# Designing a nanobody against cytochrome c

Target, cytochrome c from Alphaproteobacteria: MIRWLFAAALLSAIAPPASAEWTKNQRVRFVGSCIEGCQATPNLSGPGKAACPTACNCLADQGEKTMTPADFEEADKAAAKDKMTPKMDELAKHFPACARQALGR

Starting nanobody, numbered sequentially along the chain: QVQLVESGGGLVQAGGSLRLSCTASGRTSGIASMAWFRQAPGKEREFLATVNYIDDNTYYMDSVKGRFTISRDKGKNTVYLQMDSLKPEDTAVYYCTAQVPGIRWRLYWGQGTQVTVSS

All structures here are computed, so every effect on binding is a prediction rather than a measurement.

## Round 1

Problem: What follows from changing the nanobody's Arg27 to Tyr in CDR1, with Asn52 to Val and Ile54 to Met in CDR2?

Solution: Predicted binding is weaker, so the starting design remains the incumbent. Tyr27 cannot keep arginine's salt bridge to target Asp89, and Val52 loses asparagine's hydrogen bond to the backbone of target Asn43. Met54 reaches target Ala99 and Leu103 but leaves Thr41 and Phe95. The new packing may not repay the lost polar contacts.

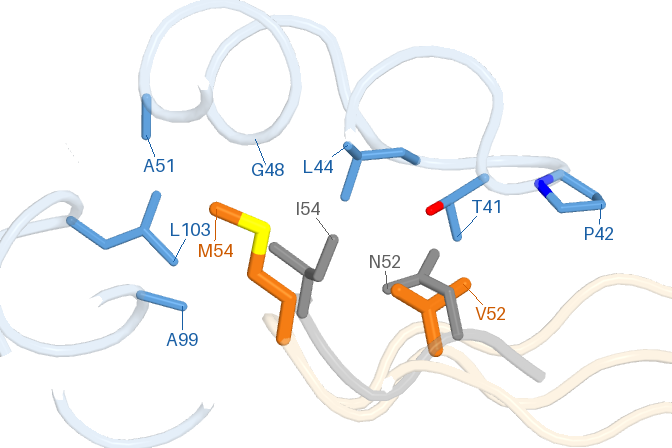
Ile54 to Met and Asn52 to Val near target Thr41, Leu44 and Leu103, with old side chains gray, new ones orange and target residues blue. The close-ups each come from a single predicted structure, whose polar contacts are dashed; only those that persist from model to model count as bonds in the text.

## Round 2

Problem: How does CDR1 respond to Arg27 to Asn and Ser29 to Trp?

Solution: The pair is predicted to be very damaging and is dropped. In the incumbent, Arg27 pairs with target Asp89 and Ser29 rests against target Lys93. The variant cannot be placed reliably, perhaps because asparagine is short and uncharged, or because tryptophan crowds this helix.

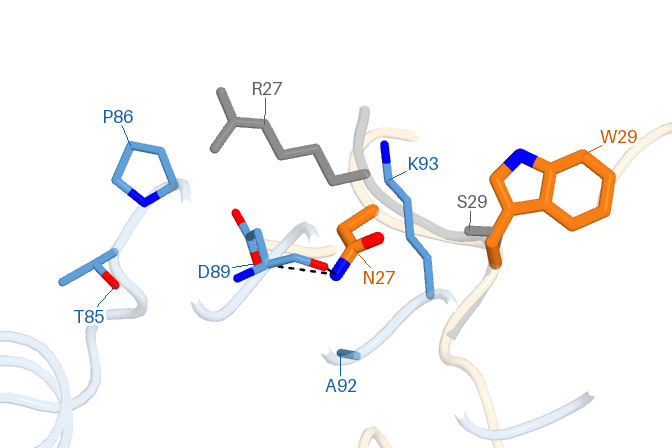
Arg27 to Asn and Ser29 to Trp beside target Asp89 and Lys93.

## Round 3

Problem: What comes of Asn57 to Glu in CDR2, with Gly102 to Asp and Tyr108 to Ile in CDR3?

Solution: Computed binding is about the same, and the incumbent stays. Glu57 gives up the hydrogen bond to target Asn43, while Ile108 loses only a faint touch on target Met84. Asp102 packs against that methionine, and the nanobody's Gln99 gains hydrogen bonds to target Gly37 and Thr41. Gains and losses may cancel.

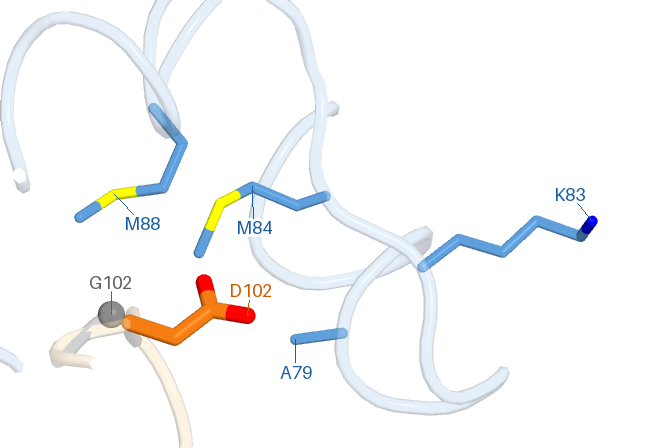
Gly102 to Asp near target Met84 and Met88.

## Round 4

Problem: What is the effect of Asn52 to Asp and Tyr59 to Asn in CDR2, plus Arg106 to Ser in CDR3?

Solution: The model makes this variant far less likely to bind, and it is set aside. Asn52 and Tyr59 normally meet target Asn43, while Arg106 lies against target Asp82 and hydrogen-bonds to the Lys83 backbone. No dependable pose emerges, possibly because contacts with both target loops are disturbed at once.

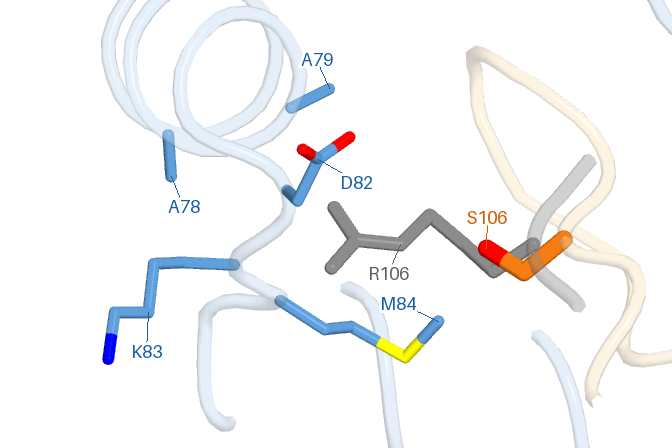
Arg106 to Ser near target Asp82, Lys83 and Met84.

## Round 5

Problem: What happens with Ser29 to His in CDR1, and Gln99 to Arg and Arg104 to Tyr in CDR3?

Solution: Predicted binding is stronger, and this becomes the incumbent. Gln99 had no steady partner, but the longer Arg99 hydrogen-bonds to target Thr41 and the Gly37 backbone. Tyr104 keeps contact with target Ala79, and His29 only grazes target Lys93. The nanobody's Trp105 gains a bond to the backbone of target Cys34, although its Arg27 loses the salt bridge. A better anchored CDR3 is a plausible cause, but no change is tested alone.

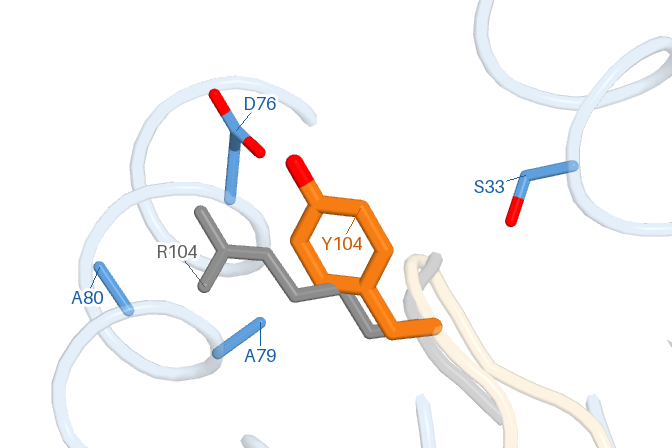
Arg104 to Tyr near target Asp76, Ala79 and Ala80.

## Round 6

Problem: How do Thr28 to Gly and Gly30 to Asp in CDR1 fare alongside Thr58 to Ser in CDR2?

Solution: Computed binding goes down, so the incumbent stands. Gly28 and Asp30 turn light touches into hydrogen bonds with target Asp89 and Lys93, and Ser58 keeps the backbone bond to target Asn43. However, the nanobody's Pro101 leaves target Leu59, and its Trp105 loses the bond to target Cys34. The gains in CDR1 may come at CDR3's expense.

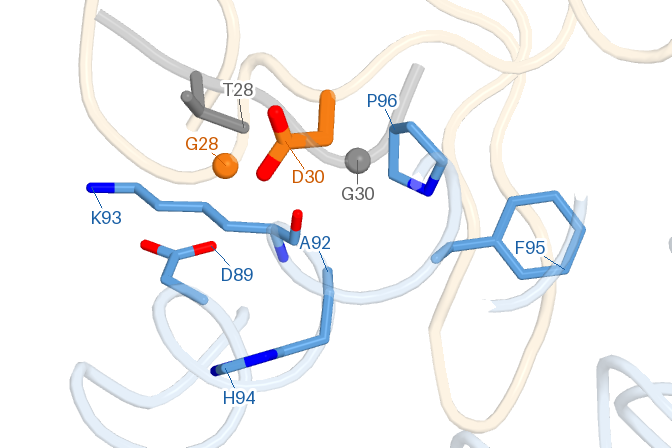
Gly30 to Asp and Thr28 to Gly beside target Asp89, Ala92 and Lys93.

## Round 7

Problem: What do His29 to Ser in CDR1 and Ile103 to Phe in CDR3 do together?

Solution: They are predicted to weaken binding sharply and are discarded. Ile103 fills a largely hydrophobic pocket formed by target Phe72, Ala75, Asp76 and Met88, and the variant finds no trustworthy pose. Since the starting design accommodates Ser29, the bulky ring at 103 is the likelier cause.

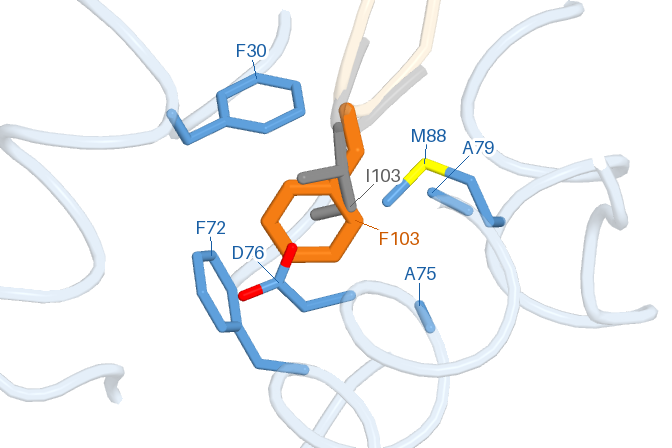
Ile103 to Phe among target Phe30, Phe72 and Met88.

## Round 8

Problem: Where do Asn52 to Met in CDR2 and Arg99 to Thr in CDR3 lead?

Solution: Predicted binding is much weaker, and neither is kept. Both original residues contact target Thr41, and they hydrogen-bond to the target backbone at Asn43 and Gly37, respectively. Methionine cannot donate such a bond and threonine is probably too short, which may explain why the placement is uncertain.

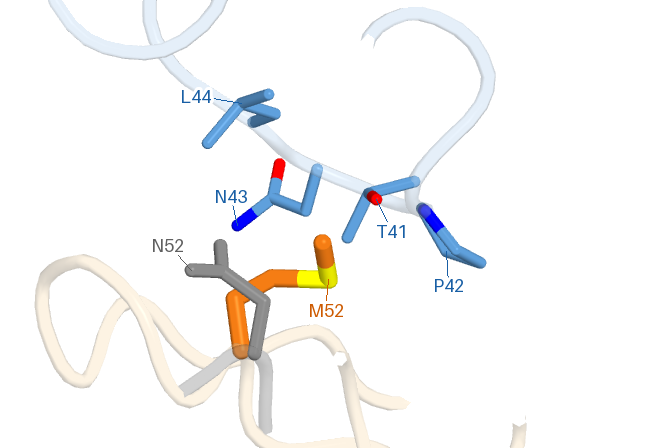
Asn52 to Met, laid onto the earlier design's pose, near target Thr41 and Asn43.

## Round 9

Problem: What results from Tyr59 to Trp in CDR2, with Ile103 to Pro and Tyr108 to Phe in CDR3?

Solution: Computed binding falls steeply, leaving the incumbent in place. The model settles on no convincing complex. Besides filling its pocket, Ile103 bonds through its backbone to target Ser33, and proline could disrupt both roles by constraining the loop. A larger ring against target Asn43 at position 59 may also matter, whereas Tyr108 had little contact to lose.

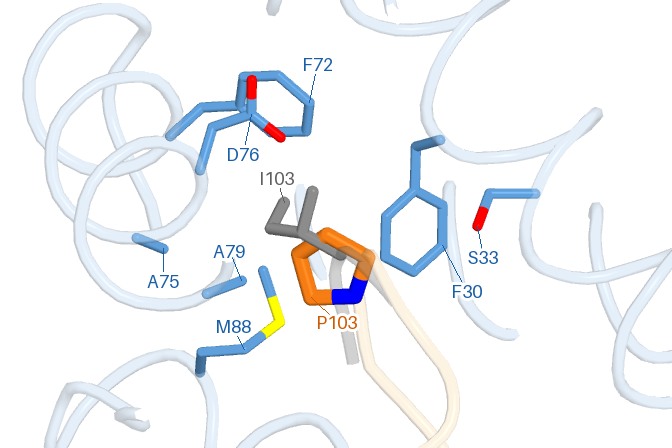
Ile103 to Pro near target Ser33, Phe72 and Met88.

## Round 10

Problem: How does the design take His29 to Ser and Ala32 to Phe in CDR1, plus Ile103 to Leu in CDR3?

Solution: It is much less likely to bind, by the model, and is not retained. Its pose is unresolved. Ala32 sits against target Phe95, where a ring may not fit. Leucine matches isoleucine in size but branches differently, so the pocket at 103 may be selective for shape, though this combination cannot establish that.

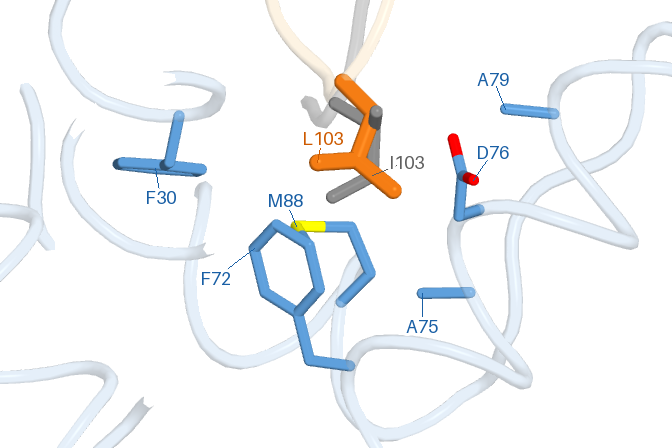
Ile103 to Leu among target Phe72, Ala75 and Met88.

## Round 11

Problem: What about Gly30 to Gln in CDR1 and Thr50 to Val in CDR2?

Solution: The model predicts a large loss of binding, so the incumbent continues. Gly30 skims the target from Ala92 to Pro96, and Thr50 rests on target Pro42. Glutamine adds bulk and valine removes a hydroxyl, but with no credible pose the contacts cannot show which matters.

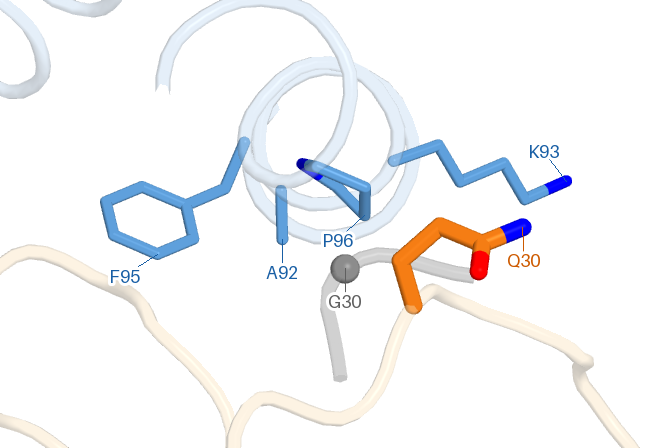
Gly30 to Gln near target Ala92, Lys93, Phe95 and Pro96.

## Round 12

Problem: What follows from Ala32 to Ser, Asn57 to Leu and Tyr104 to Leu, one in each CDR?

Solution: The set is predicted to be strongly damaging and is abandoned. The original residues lie against target Phe95, Asn43 and Ala79, respectively. Polar serine may suit an aromatic neighbor poorly, and leucine may suit a polar one no better, but the variant's position is too uncertain to tell.

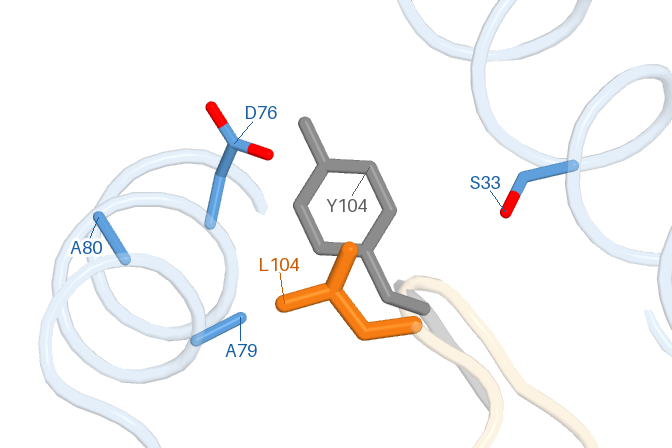
Tyr104 to Leu near target Asp76 and Ala79.

## Round 13

Problem: What does Arg106 to Phe in CDR3 do alone?

Solution: Predicted binding is far weaker, so arginine stays. In the incumbent it forms a salt bridge with target Asp82, hydrogen-bonds to the Lys83 backbone and packs against Met84. Phenylalanine can offer only packing, and no reliable pose remains. This loop appears to need a long, positive hydrogen-bond donor, consistent with the serine variant in round 4.

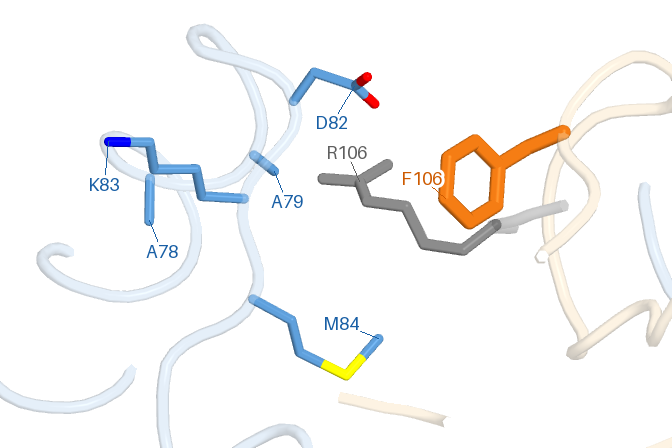
Arg106 to Phe, laid onto the earlier design's pose, near target Asp82, Lys83 and Met84.

## Round 14

Problem: What does Pro101 to Leu in CDR3 do alone?

Solution: It is predicted to strengthen binding and joins the incumbent. Leucine meets the same target residues as proline, Leu59 and Phe95, but may fill this hydrophobic patch better or free the loop's backbone. The nanobody's Arg27 gains contacts with target Met84 and Pro86, while its Ala32 and Trp105 leave target Phe95.

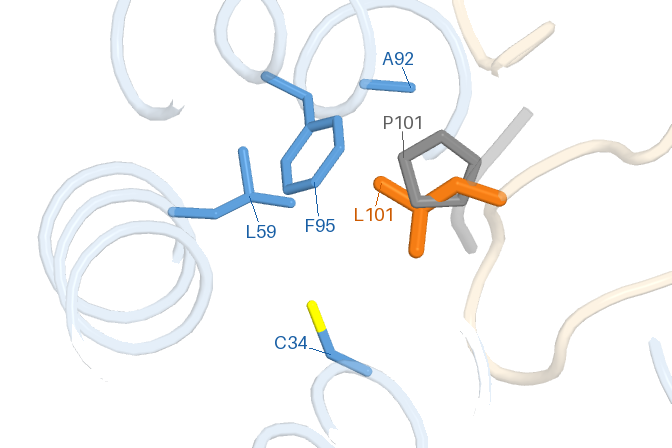
Pro101 to Leu beside target Leu59 and Phe95.

## Round 15

Problem: How does the neighboring change, Gly102 to Ala, fare?

Solution: Computed binding goes down sharply, and glycine is kept. Glycine brushes target Phe30, Met84 and Met88. Alanine packs against Met84, while the nanobody's Arg99 loses its bond to target Thr41, suggesting a shift in CDR3. Size alone is a poor explanation, since Asp102 was tolerated in round 3, with different neighbors that included Pro101.

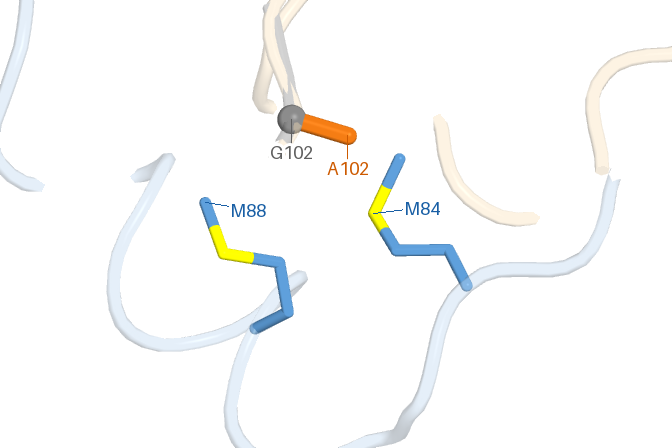
Gly102 to Ala near target Met84 and Met88.

## Round 16

Problem: What happens when Tyr59 to Leu in CDR2 accompanies Leu101 to Tyr and Gly102 to Arg in CDR3?

Solution: The trio is predicted to weaken binding greatly, and the incumbent holds. Leu59 of the nanobody still meets target Asn43, and Arg102 lies against target Met84. Tyr101, however, makes no lasting contact, vacating the patch at target Leu59 and Phe95. That loss may contribute, as may a rearranged CDR1, even though Arg27 regains its salt bridge.

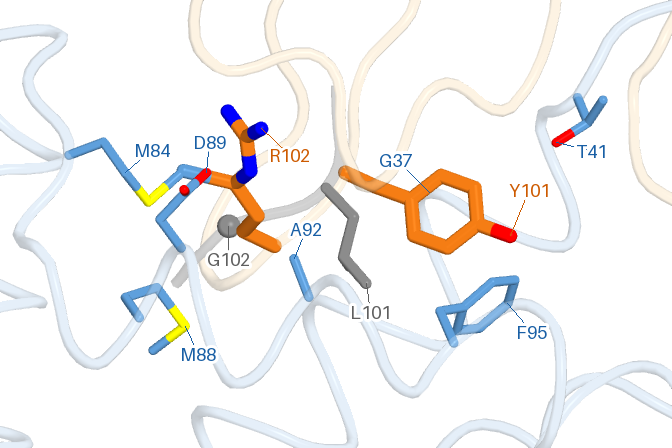
Leu101 to Tyr and Gly102 to Arg near target Met84, Met88 and Phe95.

## Round 17

Problem: What comes of Tyr53 to Trp and Thr58 to Tyr in CDR2?

Solution: The pair is predicted to be advantageous and makes the new incumbent. Position 53 has no steady target contact before or after. Tyr58 trades a backbone hydrogen bond to target Asn43 for a faint touch, and the nanobody's Asn52 also loses its bond there. The contacts do not explain this gain.

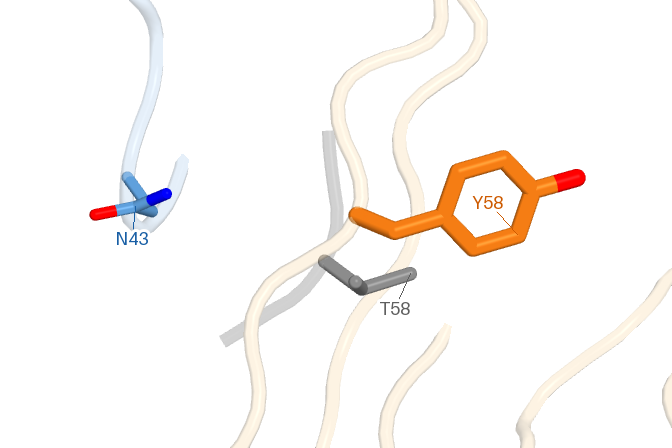
Thr58 to Tyr beside target Asn43.

## What the target wants

The best design is that of round 17, with much stronger predicted binding than the start and a confidently modeled interface. It carries Ser29 to His, Tyr53 to Trp, Thr58 to Tyr, Gln99 to Arg, Pro101 to Leu and Arg104 to Tyr.

Final nanobody: QVQLVESGGGLVQAGGSLRLSCTASGRTHGIASMAWFRQAPGKEREFLATVNWIDDNYYYMDSVKGRFTISRDKGKNTVYLQMDSLKPEDTAVYYCTARVLGIYWRLYWGQGTQVTVSS

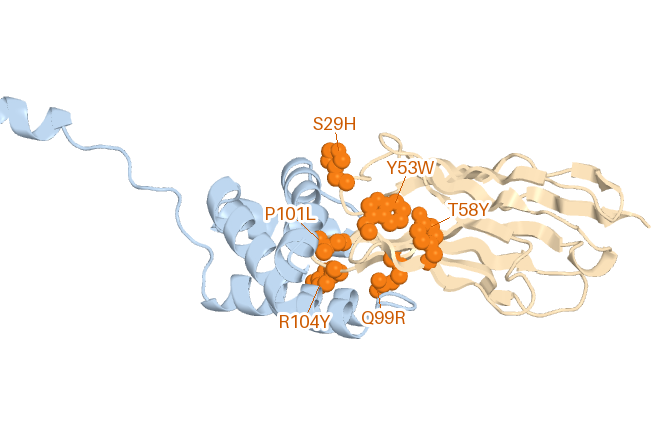
The final complex, with the target pale blue, the nanobody pale orange and side chains that differ from the start as orange spheres.

The predictions favor a CDR3 that sets aliphatic side chains against the target's helices: Leu101 on target Leu59 and Phe95, and Ile103 in the pocket of target Phe30, Phe72 and Met88. Around them, they favor long donors, with Arg99 reaching target Gly37 and Thr41 and Arg106 pairing with target Asp82. Aromatics that also hydrogen-bond complete the loop, Tyr104 at target Asp76 and Trp105 along the backbone of target Ser33 and Cys34.

In CDR2, Asn52, hydrophobic Ile54 and polar Asp55 hold the target loop from Thr41 to Ser45. In CDR1, Arg27 and His29 lie against target Asp89.

The clearest changes to avoid, each tested alone, are Arg106 to Phe and, beside Leu101, Gly102 to Ala. Replacing Asn52 or Ile103 also accompanies weaker predicted binding every time, though always with other changes.